Student: The target is a DUF2384 domain-containing protein from Massilia forsythiae: MKAFAADLGIPQDRFFRMFGIAQATVTRKALKQQAMSVDESAKIVGMAKLVGQVETMLEQSGDPELMRDFDAPKWLARWIEEPSPALGDKRPAEYMDTIEGQEMVSRLLSMMQTGAYA

The starting nanobody, numbered sequentially along its chain, is: QVQLVESGGGLVQAGGSLRLSCAASGYLMFVDEIGWYRQAPGKERELVAGIELRTGSTYYADSVKGRFTISRDNAKNTVYLQMNSLKPEDTAVYYCAAKIEGSDDFSYWGQGTQVTVSS

Computed backbone of the complex, before any changes:
């Protein structure tokens, strides 16, 4: 989880707030070597799936410049925090605390692939 | 692939107007900026105008401020350059260019459209 946050270029406390997890909770569980809850793990998996989705889009482009130079985790971290007109100016990050919200965000990404700009 | 196709160039008398179009297609979700460049024979390519797609912020070279206007139509994935009060020194091949988020440089270029301004 901490390594994944670093891959996105997000401070750890911001990353955990995105998933509704307090920084103190993460630190305490790490000190006690405790596993994350089912809900916490599901949110992290959802974020990882979105990064994988962006990476798949890049691969499908067939564009060497996109695949060589593009930082998919960093792009997603920026995109997920920006208000989206398609979401009534809410941020996609606001939907990441439920599986249904994660699926909606994934669908929004898929729709953007067909010609929408970031 | 990101593809850019310019159109709207031609021959025009000084004082006239032209509107250039840049139709974009492909994986546009990763593009964060569109710019217009021009290159006259024997000269270096120079930036004319640009637009940051996330903010709508525009910028212009001093030589065209007040005469040229960049705009966009998101429904058509097209960026326009309205060129008014044209001068012979505006004669050049005009290129549309796209920048990928996180890059320092414009990586995608159209083939160019000729603009010729006669006296």
């Amino acid at each position: 989880m901490k390594a994944f946050a670093a891959d996105l270029g997000i401070p750890q406390d911001r990353f955990f707030r995105m998933f509704g997890i307090a920084q103190a909770t993460v630190t305490r569980k790490a000190l006690k070597q405790q596993a994350m809850s089912v809900d916490e793990s599901a949110k992290i998996v959802g974020m990882a799936k979105l990064v994988g989705q962006v990476e798949t889009m890049l691969e499908q482009s067939g564009d060497p410049e996109l695949m060589r130079d593009f930082d998919a985790p960093k792009w997603l971290a920026r995109w997920i925090e920006e208000p989206s007109p398609a979401l009534g100016d809410k941020r996609p990050a606001e939907y990441m605390d439920t599986i249904e919200g994660q699926e909606m965000v994934s669908r929004l990404l898929s729709m953007m692939q067909t010609g929408a700009y970031a | 692939q990101v593809q850019l196709v310019e159109s709207g160039g031609g021959l025009v008398q000084a004082g006239g107007s032209l509107r250039l179009s840049c139709a974009a297609s492909g994986y546009l979700m990763f593009v964060d900026e569109i710019g217009w460049y021009r290159q006259a024979p024997g000269k270096e390519r120079e930036l004319v105008a640009g637009i940051e797609l996330r903010t709508g912020s525009t910028y212009y070279a001093d030589s065209v401020k007040g005469r040229f206007t960049i705009s966009r139509d998101n429904a058509k994935n097209t960026v326009y350059l309205q060129m008014n009060s044209l001068k012979p020194e505006d004669t050049a091949v005009y290129y549309c260019a796209a920048k990928i988020e996180g890059s320092d440089d414009f990586s995608y270029w159209g083939q160019g459209t000729q603009v010729t301004v006669s006296s």

Tutor: All structures and effects on binding here are a model's predictions, presumably sensible but not measured.

Student: What does Ser103Arg, in the binder's CDR3, do?

Tutor: Predicted affinity rises sharply, making this the best design so far. The serine has no steady contact with the target, whereas arginine hydrogen-bonds to the backbone of the target's Glu65 and Arg68. Binder Tyr27, Ile100 and Tyr108 also gain packing against Glu65 or Leu66. A long hydrogen-bond donor probably anchors CDR3 here, outweighing the like charge of Arg68 and a little lost contact elsewhere.

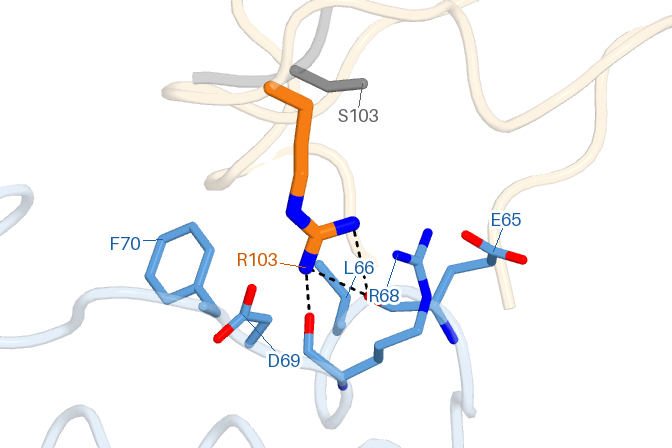
Ser103Arg is shown near target Glu65, Leu66 and Arg68, with the old side chain gray, the new one orange and the target's residues blue. Dashes in these pictures mark polar contacts in a single prediction; some don't hold up in repeat predictions, and the text doesn't count them.

Student: With Arg103 kept, what about Ser107Tyr, further along CDR3?

Tutor: It is predicted to impair binding, so the serine stays. Both side chains rest against the target's Glu65, but with tyrosine there, the binder's neighboring Tyr108 loses its own contact with that glutamate. The ring finds no new partner and may crowd this spot.

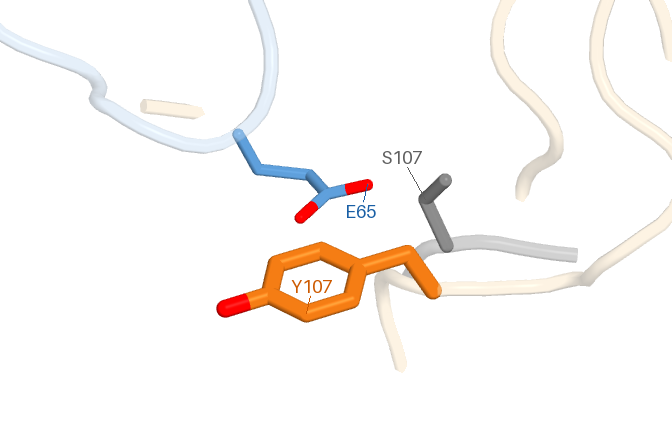
Ser107Tyr is shown beside target Glu65.

Student: And Glu101Trp, also in CDR3?

Tutor: Computed binding goes up, and this becomes the best design so far. The glutamate hydrogen-bonds to the target's Trp75 and forms a salt bridge with Arg78. Tryptophan gives up those bonds but lies against Phe70, Asp71, Lys74, Trp75 and Arg78, while binder Arg103 adds a hydrogen bond to the backbone of target Leu66. Covering aromatic rings and the long stems of charged side chains seems to be worth more than the exposed charge pair.

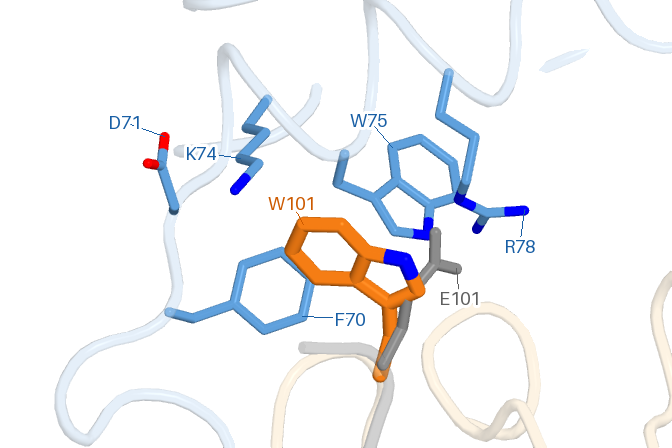
Glu101Trp is shown with target Phe70, Asp71, Lys74, Trp75 and Arg78.

Student: Carrying Trp101 forward, how does Arg54His in CDR2 fare?

Tutor: Predicted affinity hardly moves, and Arg54 remains. The arginine forms a salt bridge with the target's Glu82 but also lies against the positively charged Arg78. The shorter histidine only grazes them. Losing an attraction and a repulsion together may roughly cancel out.

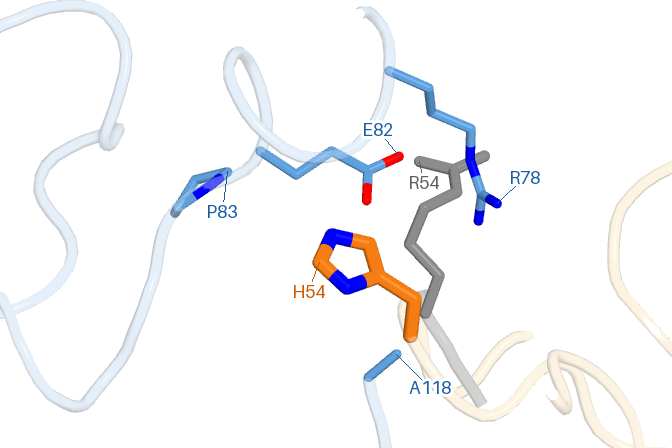
Arg54His is shown near target Arg78 and Glu82.

Student: What happens with Ile100Tyr/Trp101Arg/Arg103Glu?

Tutor: The design is predicted to bind far more weakly and is set aside. No reliable binding arrangement emerges, so the new contacts are unknown. The edits replace an isoleucine that packs on the target's Leu66 and Phe70, put a positive charge where tryptophan meets Lys74 and Arg78, and reverse the charge that now pairs with Glu65. Any of these could hurt, and this design cannot separate them.

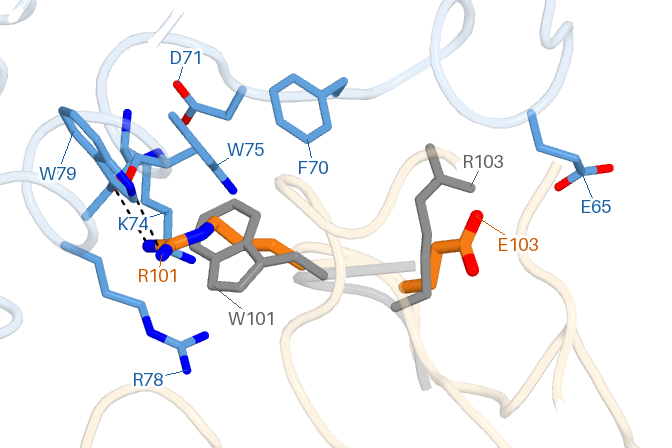
The Trp101Arg and Arg103Glu edits are shown with target Glu65, Phe70, Lys74, Trp75 and Arg78.

Student: What does Phe30Val do in CDR1?

Tutor: Computed binding drops steeply, so phenylalanine is retained. Its ring sits in a hydrophobic pocket formed by the target's Val54, Leu58, Leu66, Phe70 and Trp75. Valine reaches only Phe70. It is hydrophobic too, but probably leaves much of the pocket empty, and the contacts gained elsewhere do not compensate.

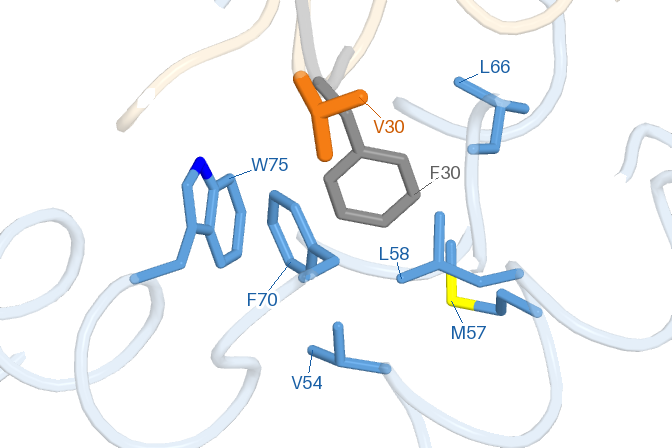
Phe30Val is shown among target Val54, Leu58, Leu66, Phe70 and Trp75.

Student: How about Ile100Pro in CDR3?

Tutor: Predicted affinity falls, and the edit is dropped. Isoleucine packs against the target's Glu65, Leu66 and Phe70, while proline just brushes Leu66. Binder Phe30 and Tyr108 pick up contacts, but the lost hydrophobic cover appears to matter more. Proline also restricts the backbone, which might alter the loop.

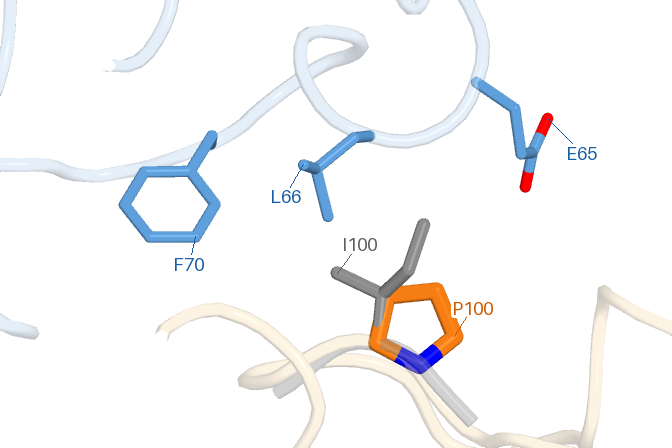
Ile100Pro is shown with target Glu65, Leu66 and Phe70.

Student: What is the result of Ser107Arg?

Tutor: This design is predicted to bind more weakly, so Ser107 stays. The serine hydrogen-bonds to the target's Glu65. Arginine makes a salt bridge there instead, but comes close to the like charge of Arg68. Meanwhile binder Arg103 loses its own bridge to Glu65, and Ile100 and Tyr108 stop packing on it. As with tyrosine, a large side chain here seems to displace useful neighbors.

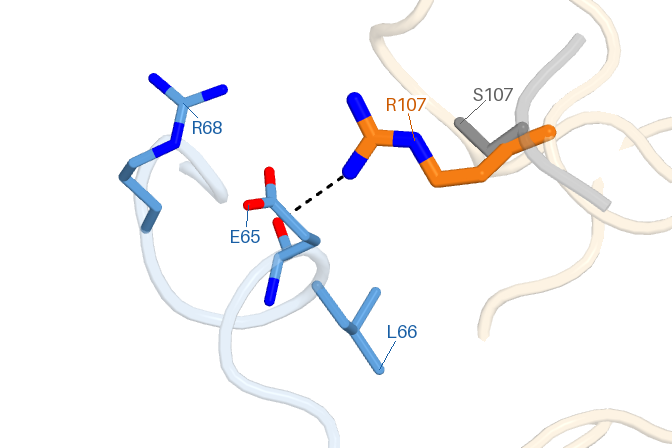
Ser107Arg is shown near target Glu65, Leu66 and Arg68.

Student: And Arg103Phe?

Tutor: It is predicted to impair binding and is not kept. In the best design so far, Arg103 hydrogen-bonds to the backbone of the target's Glu65, Leu66 and Arg68, besides pairing with Glu65's charge. Phenylalanine packs on Leu66, Asp69 and Phe70, but its ring can make none of those bonds. Binder Ser107 also loses its hydrogen bond to Glu65. Nonpolar contact looks like a poor substitute at this site.

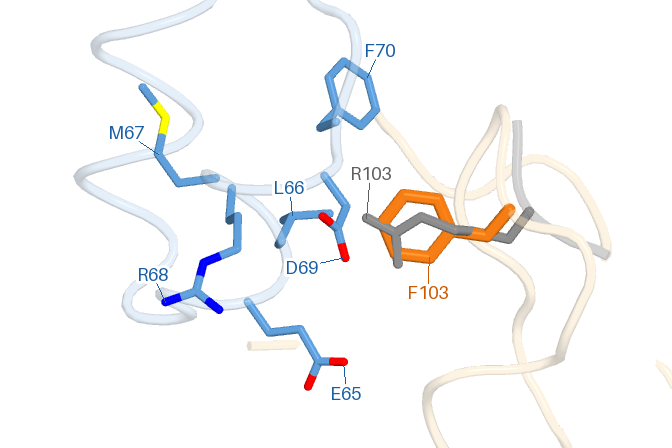
Arg103Phe is shown beside the target stretch from Glu65 to Phe70.

Student: What comes of Tyr27Thr/Phe30Met/Arg54Tyr, across CDR1 and CDR2?

Tutor: Predicted affinity falls a long way, and none of the edits is carried forward. Thr27 still touches the target's Ser61 and Leu66 but loses the tyrosine's contact with Gln113. Met30 keeps Leu58, Leu66 and Phe70 but misses Val54 and Trp75. Tyr54 exchanges the Glu82 salt bridge for hydrogen bonds to Trp75 and Arg78. Given the valine result, a poorly filled pocket is a plausible cause, though the methionine is not tested alone.

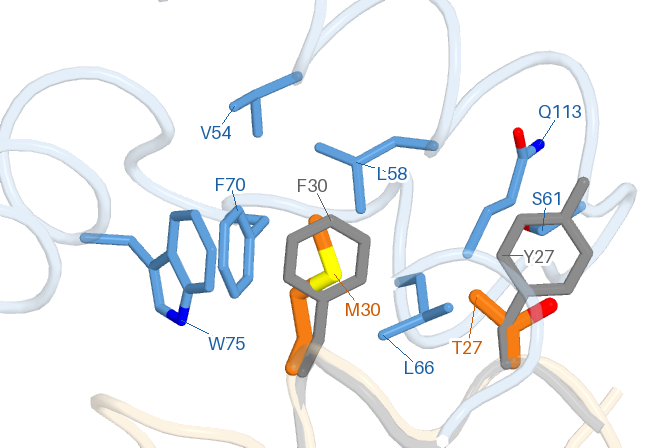
The Phe30Met and Tyr27Thr edits are shown with target Val54, Leu58, Ser61, Leu66, Phe70, Trp75 and Gln113.

Student: How does Arg103His compare?

Tutor: Computed binding goes down, so arginine keeps its place. Histidine hydrogen-bonds to the target's Arg68 and packs against it, but lacks the arginine's bonds to the Glu65 and Leu66 backbone and its salt bridge. Being polar is apparently not enough. Arginine's length, charge and spread of hydrogen-bond donors probably all help.

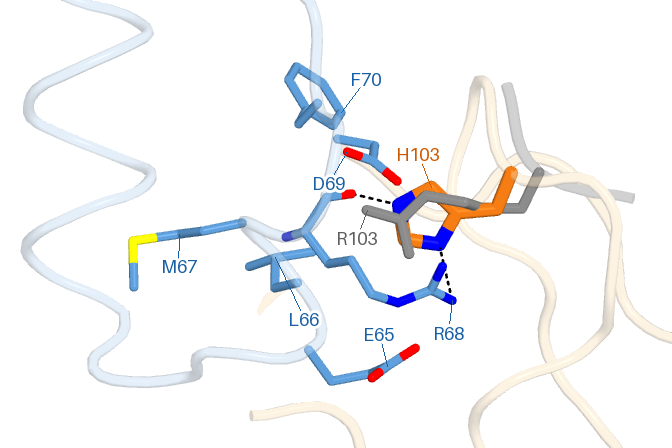
Arg103His is shown near target Glu65, Leu66 and Arg68.

Student: What about Met29Leu in CDR1?

Tutor: Predicted binding is about the same, and Met29 is retained. Methionine packs on the target's Met57, Trp75 and Met112. Leucine loses Met57 but keeps the others, which suggests that a similarly sized hydrophobic side chain does most of the job.

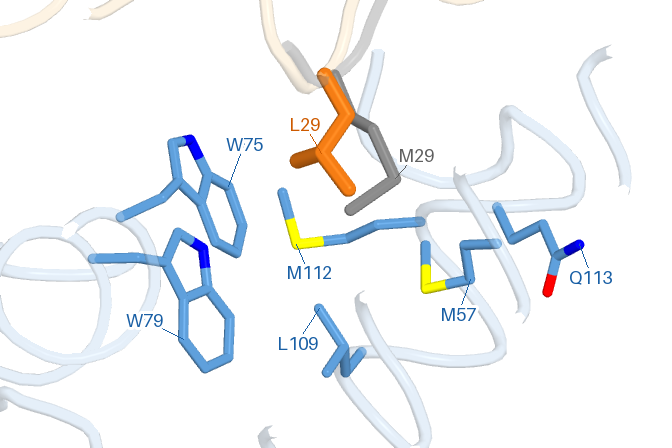
Met29Leu is shown with target Met57, Trp75 and Met112.

Student: And Tyr27His, in the same loop?

Tutor: There is no clear change in computed binding, so the tyrosine stays in the best design so far. It packs on the target's Ser61, Leu66 and Gln113 and hydrogen-bonds to Gln113. Histidine keeps only Ser61, while the binder's Gln1 gains a backbone hydrogen bond to target Asp63. Either that compensates, or the lost contacts contribute little.

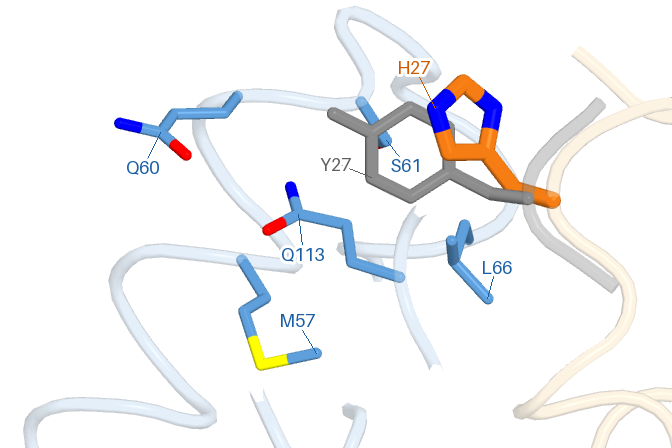
Tyr27His is shown near target Ser61, Leu66 and Gln113.

Student: What does Ile100Glu do?

Tutor: It is predicted to impair binding severely and is discarded. The model finds no convincing way to dock this variant, so any explanation rests on the isoleucine's surroundings. A negative charge would sit against the target's hydrophobic Leu66 and Phe70 and beside the acidic Glu65. Together with the proline result, this points to a need for nonpolar packing here.

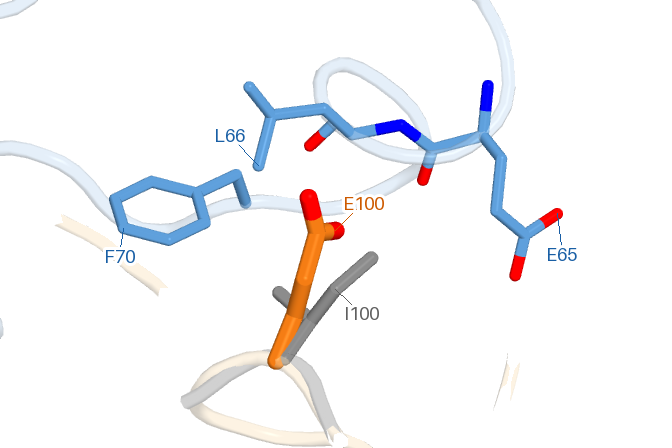
Ile100Glu is shown laid onto the earlier design's pose, with target Glu65, Leu66 and Phe70.

Student: How does Tyr27Leu/Arg54Lys/Trp101Phe turn out?

Tutor: It is predicted to bind more tightly and becomes the best design so far. Leu27 keeps the packing on the target's Ser61, Leu66 and Gln113, without the hydrogen bond. Lys54 preserves the salt bridge to Glu82. Phe101 still covers Phe70, Lys74, Trp75 and Arg78, though no longer Asp71. Elsewhere, binder Met29 gains a backbone hydrogen bond to Trp75, and Tyr108 bonds to the backbone of Leu66. Smaller side chains may let the loops settle better, but no single edit can take the credit.

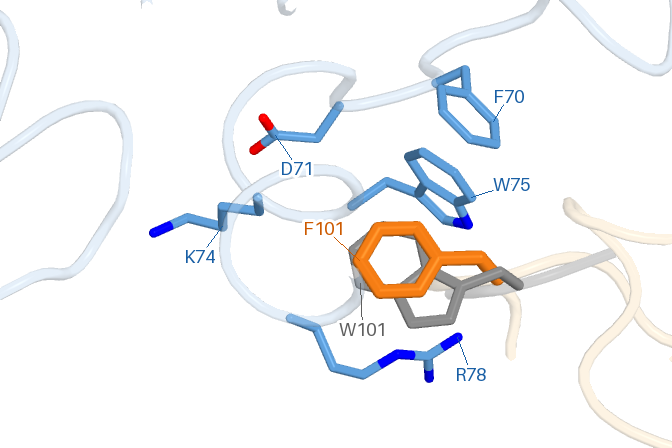
The Trp101Phe edit is shown with target Phe70, Asp71, Lys74, Trp75 and Arg78.

Student: Building on that design, what about Leu27Tyr/Lys54His/Asp105Asn?

Tutor: Predicted affinity holds roughly steady, so these edits are not adopted. Tyr27 packs on the same target residues as leucine. His54 gives up the salt bridge to the target's Glu82 but hydrogen-bonds to Arg78. Position 105, in CDR3, makes no lasting contact with either side chain. That fits the earlier hint that the bridge to Glu82 is dispensable.

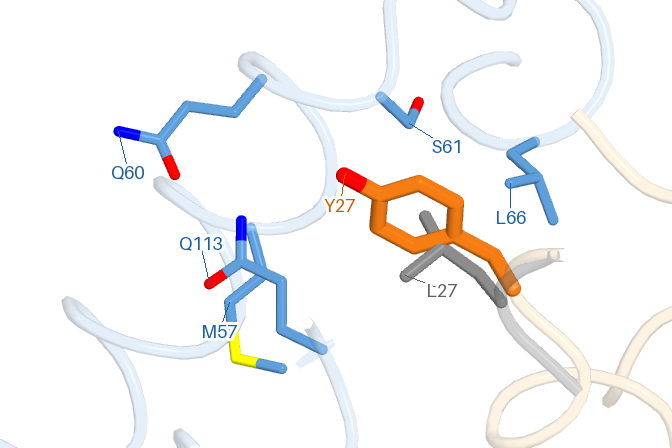
The Leu27Tyr edit is shown near target Ser61, Leu66 and Gln113.

Student: What is the effect of Phe30Trp?

Tutor: Computed binding is essentially unchanged, and Phe30 stays. Tryptophan keeps the phenylalanine's pocket contacts and also reaches the target's Met57. However, the hydrogen bonds from binder Met29 to Trp75 and from Tyr108 to Leu66 disappear. The pocket seems to accept a larger ring, with gains and losses about even.

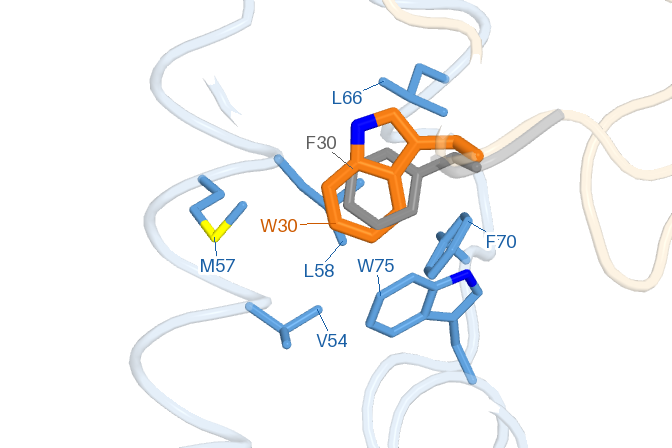
Phe30Trp is shown among target Val54, Met57, Leu58, Leu66, Phe70 and Trp75.

Student: And Leu27Tyr on its own?

Tutor: The design is predicted to bind about equally well, so leucine remains. Tyrosine packs on the target's Ser61, Leu66 and Gln113, as leucine does, and restores the hydrogen bond to Gln113 without evident benefit. The earlier gain from Tyr27Leu/Arg54Lys/Trp101Phe therefore probably owes more to position 54, position 101 or both.

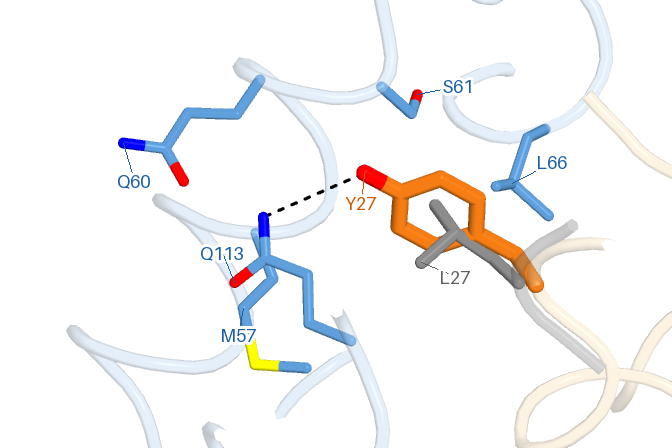
Leu27Tyr is shown with target Ser61, Leu66 and Gln113.

Student: Which design is best overall?

Tutor: The one carrying Tyr27Leu/Arg54Lys/Glu101Phe/Ser103Arg relative to the start. It is predicted to bind far more tightly than the starting nanobody, although confidence in its modelled interface is only moderate.

Its sequence is: QVQLVESGGGLVQAGGSLRLSCAASGLLMFVDEIGWYRQAPGKERELVAGIELKTGSTYYADSVKGRFTISRDNAKNTVYLQMNSLKPEDTAVYYCAAKIFGRDDFSYWGQGTQVTVSS

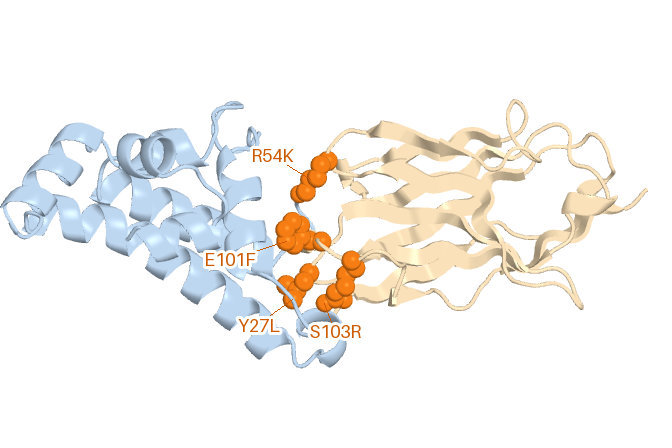
The whole final complex is shown with the target pale blue, the binder pale orange and the side chains that differ from the start as orange spheres.

Student: So what does this target want from a binder?

Tutor: The predictions favor a hydrophobic core with a polar anchor beside it. Binder position 30 needs a large aromatic, phenylalanine or tryptophan, in the pocket lined by the target's Val54, Leu58, Leu66, Phe70 and Trp75. Isoleucine suits position 100, against Leu66 and Phe70, and an aromatic ring suits position 101, over Trp75 and Arg78. Arginine at 103 ties CDR3 to the target's Glu65 and the nearby backbone, while a small serine at 107 leaves its neighbors room.

Binder positions 27 and 54 are more forgiving, and 29 takes methionine or leucine. The predictions argue against a small side chain at 30, proline or a negative charge at 100, bulk at 107, and giving up the arginine at 103.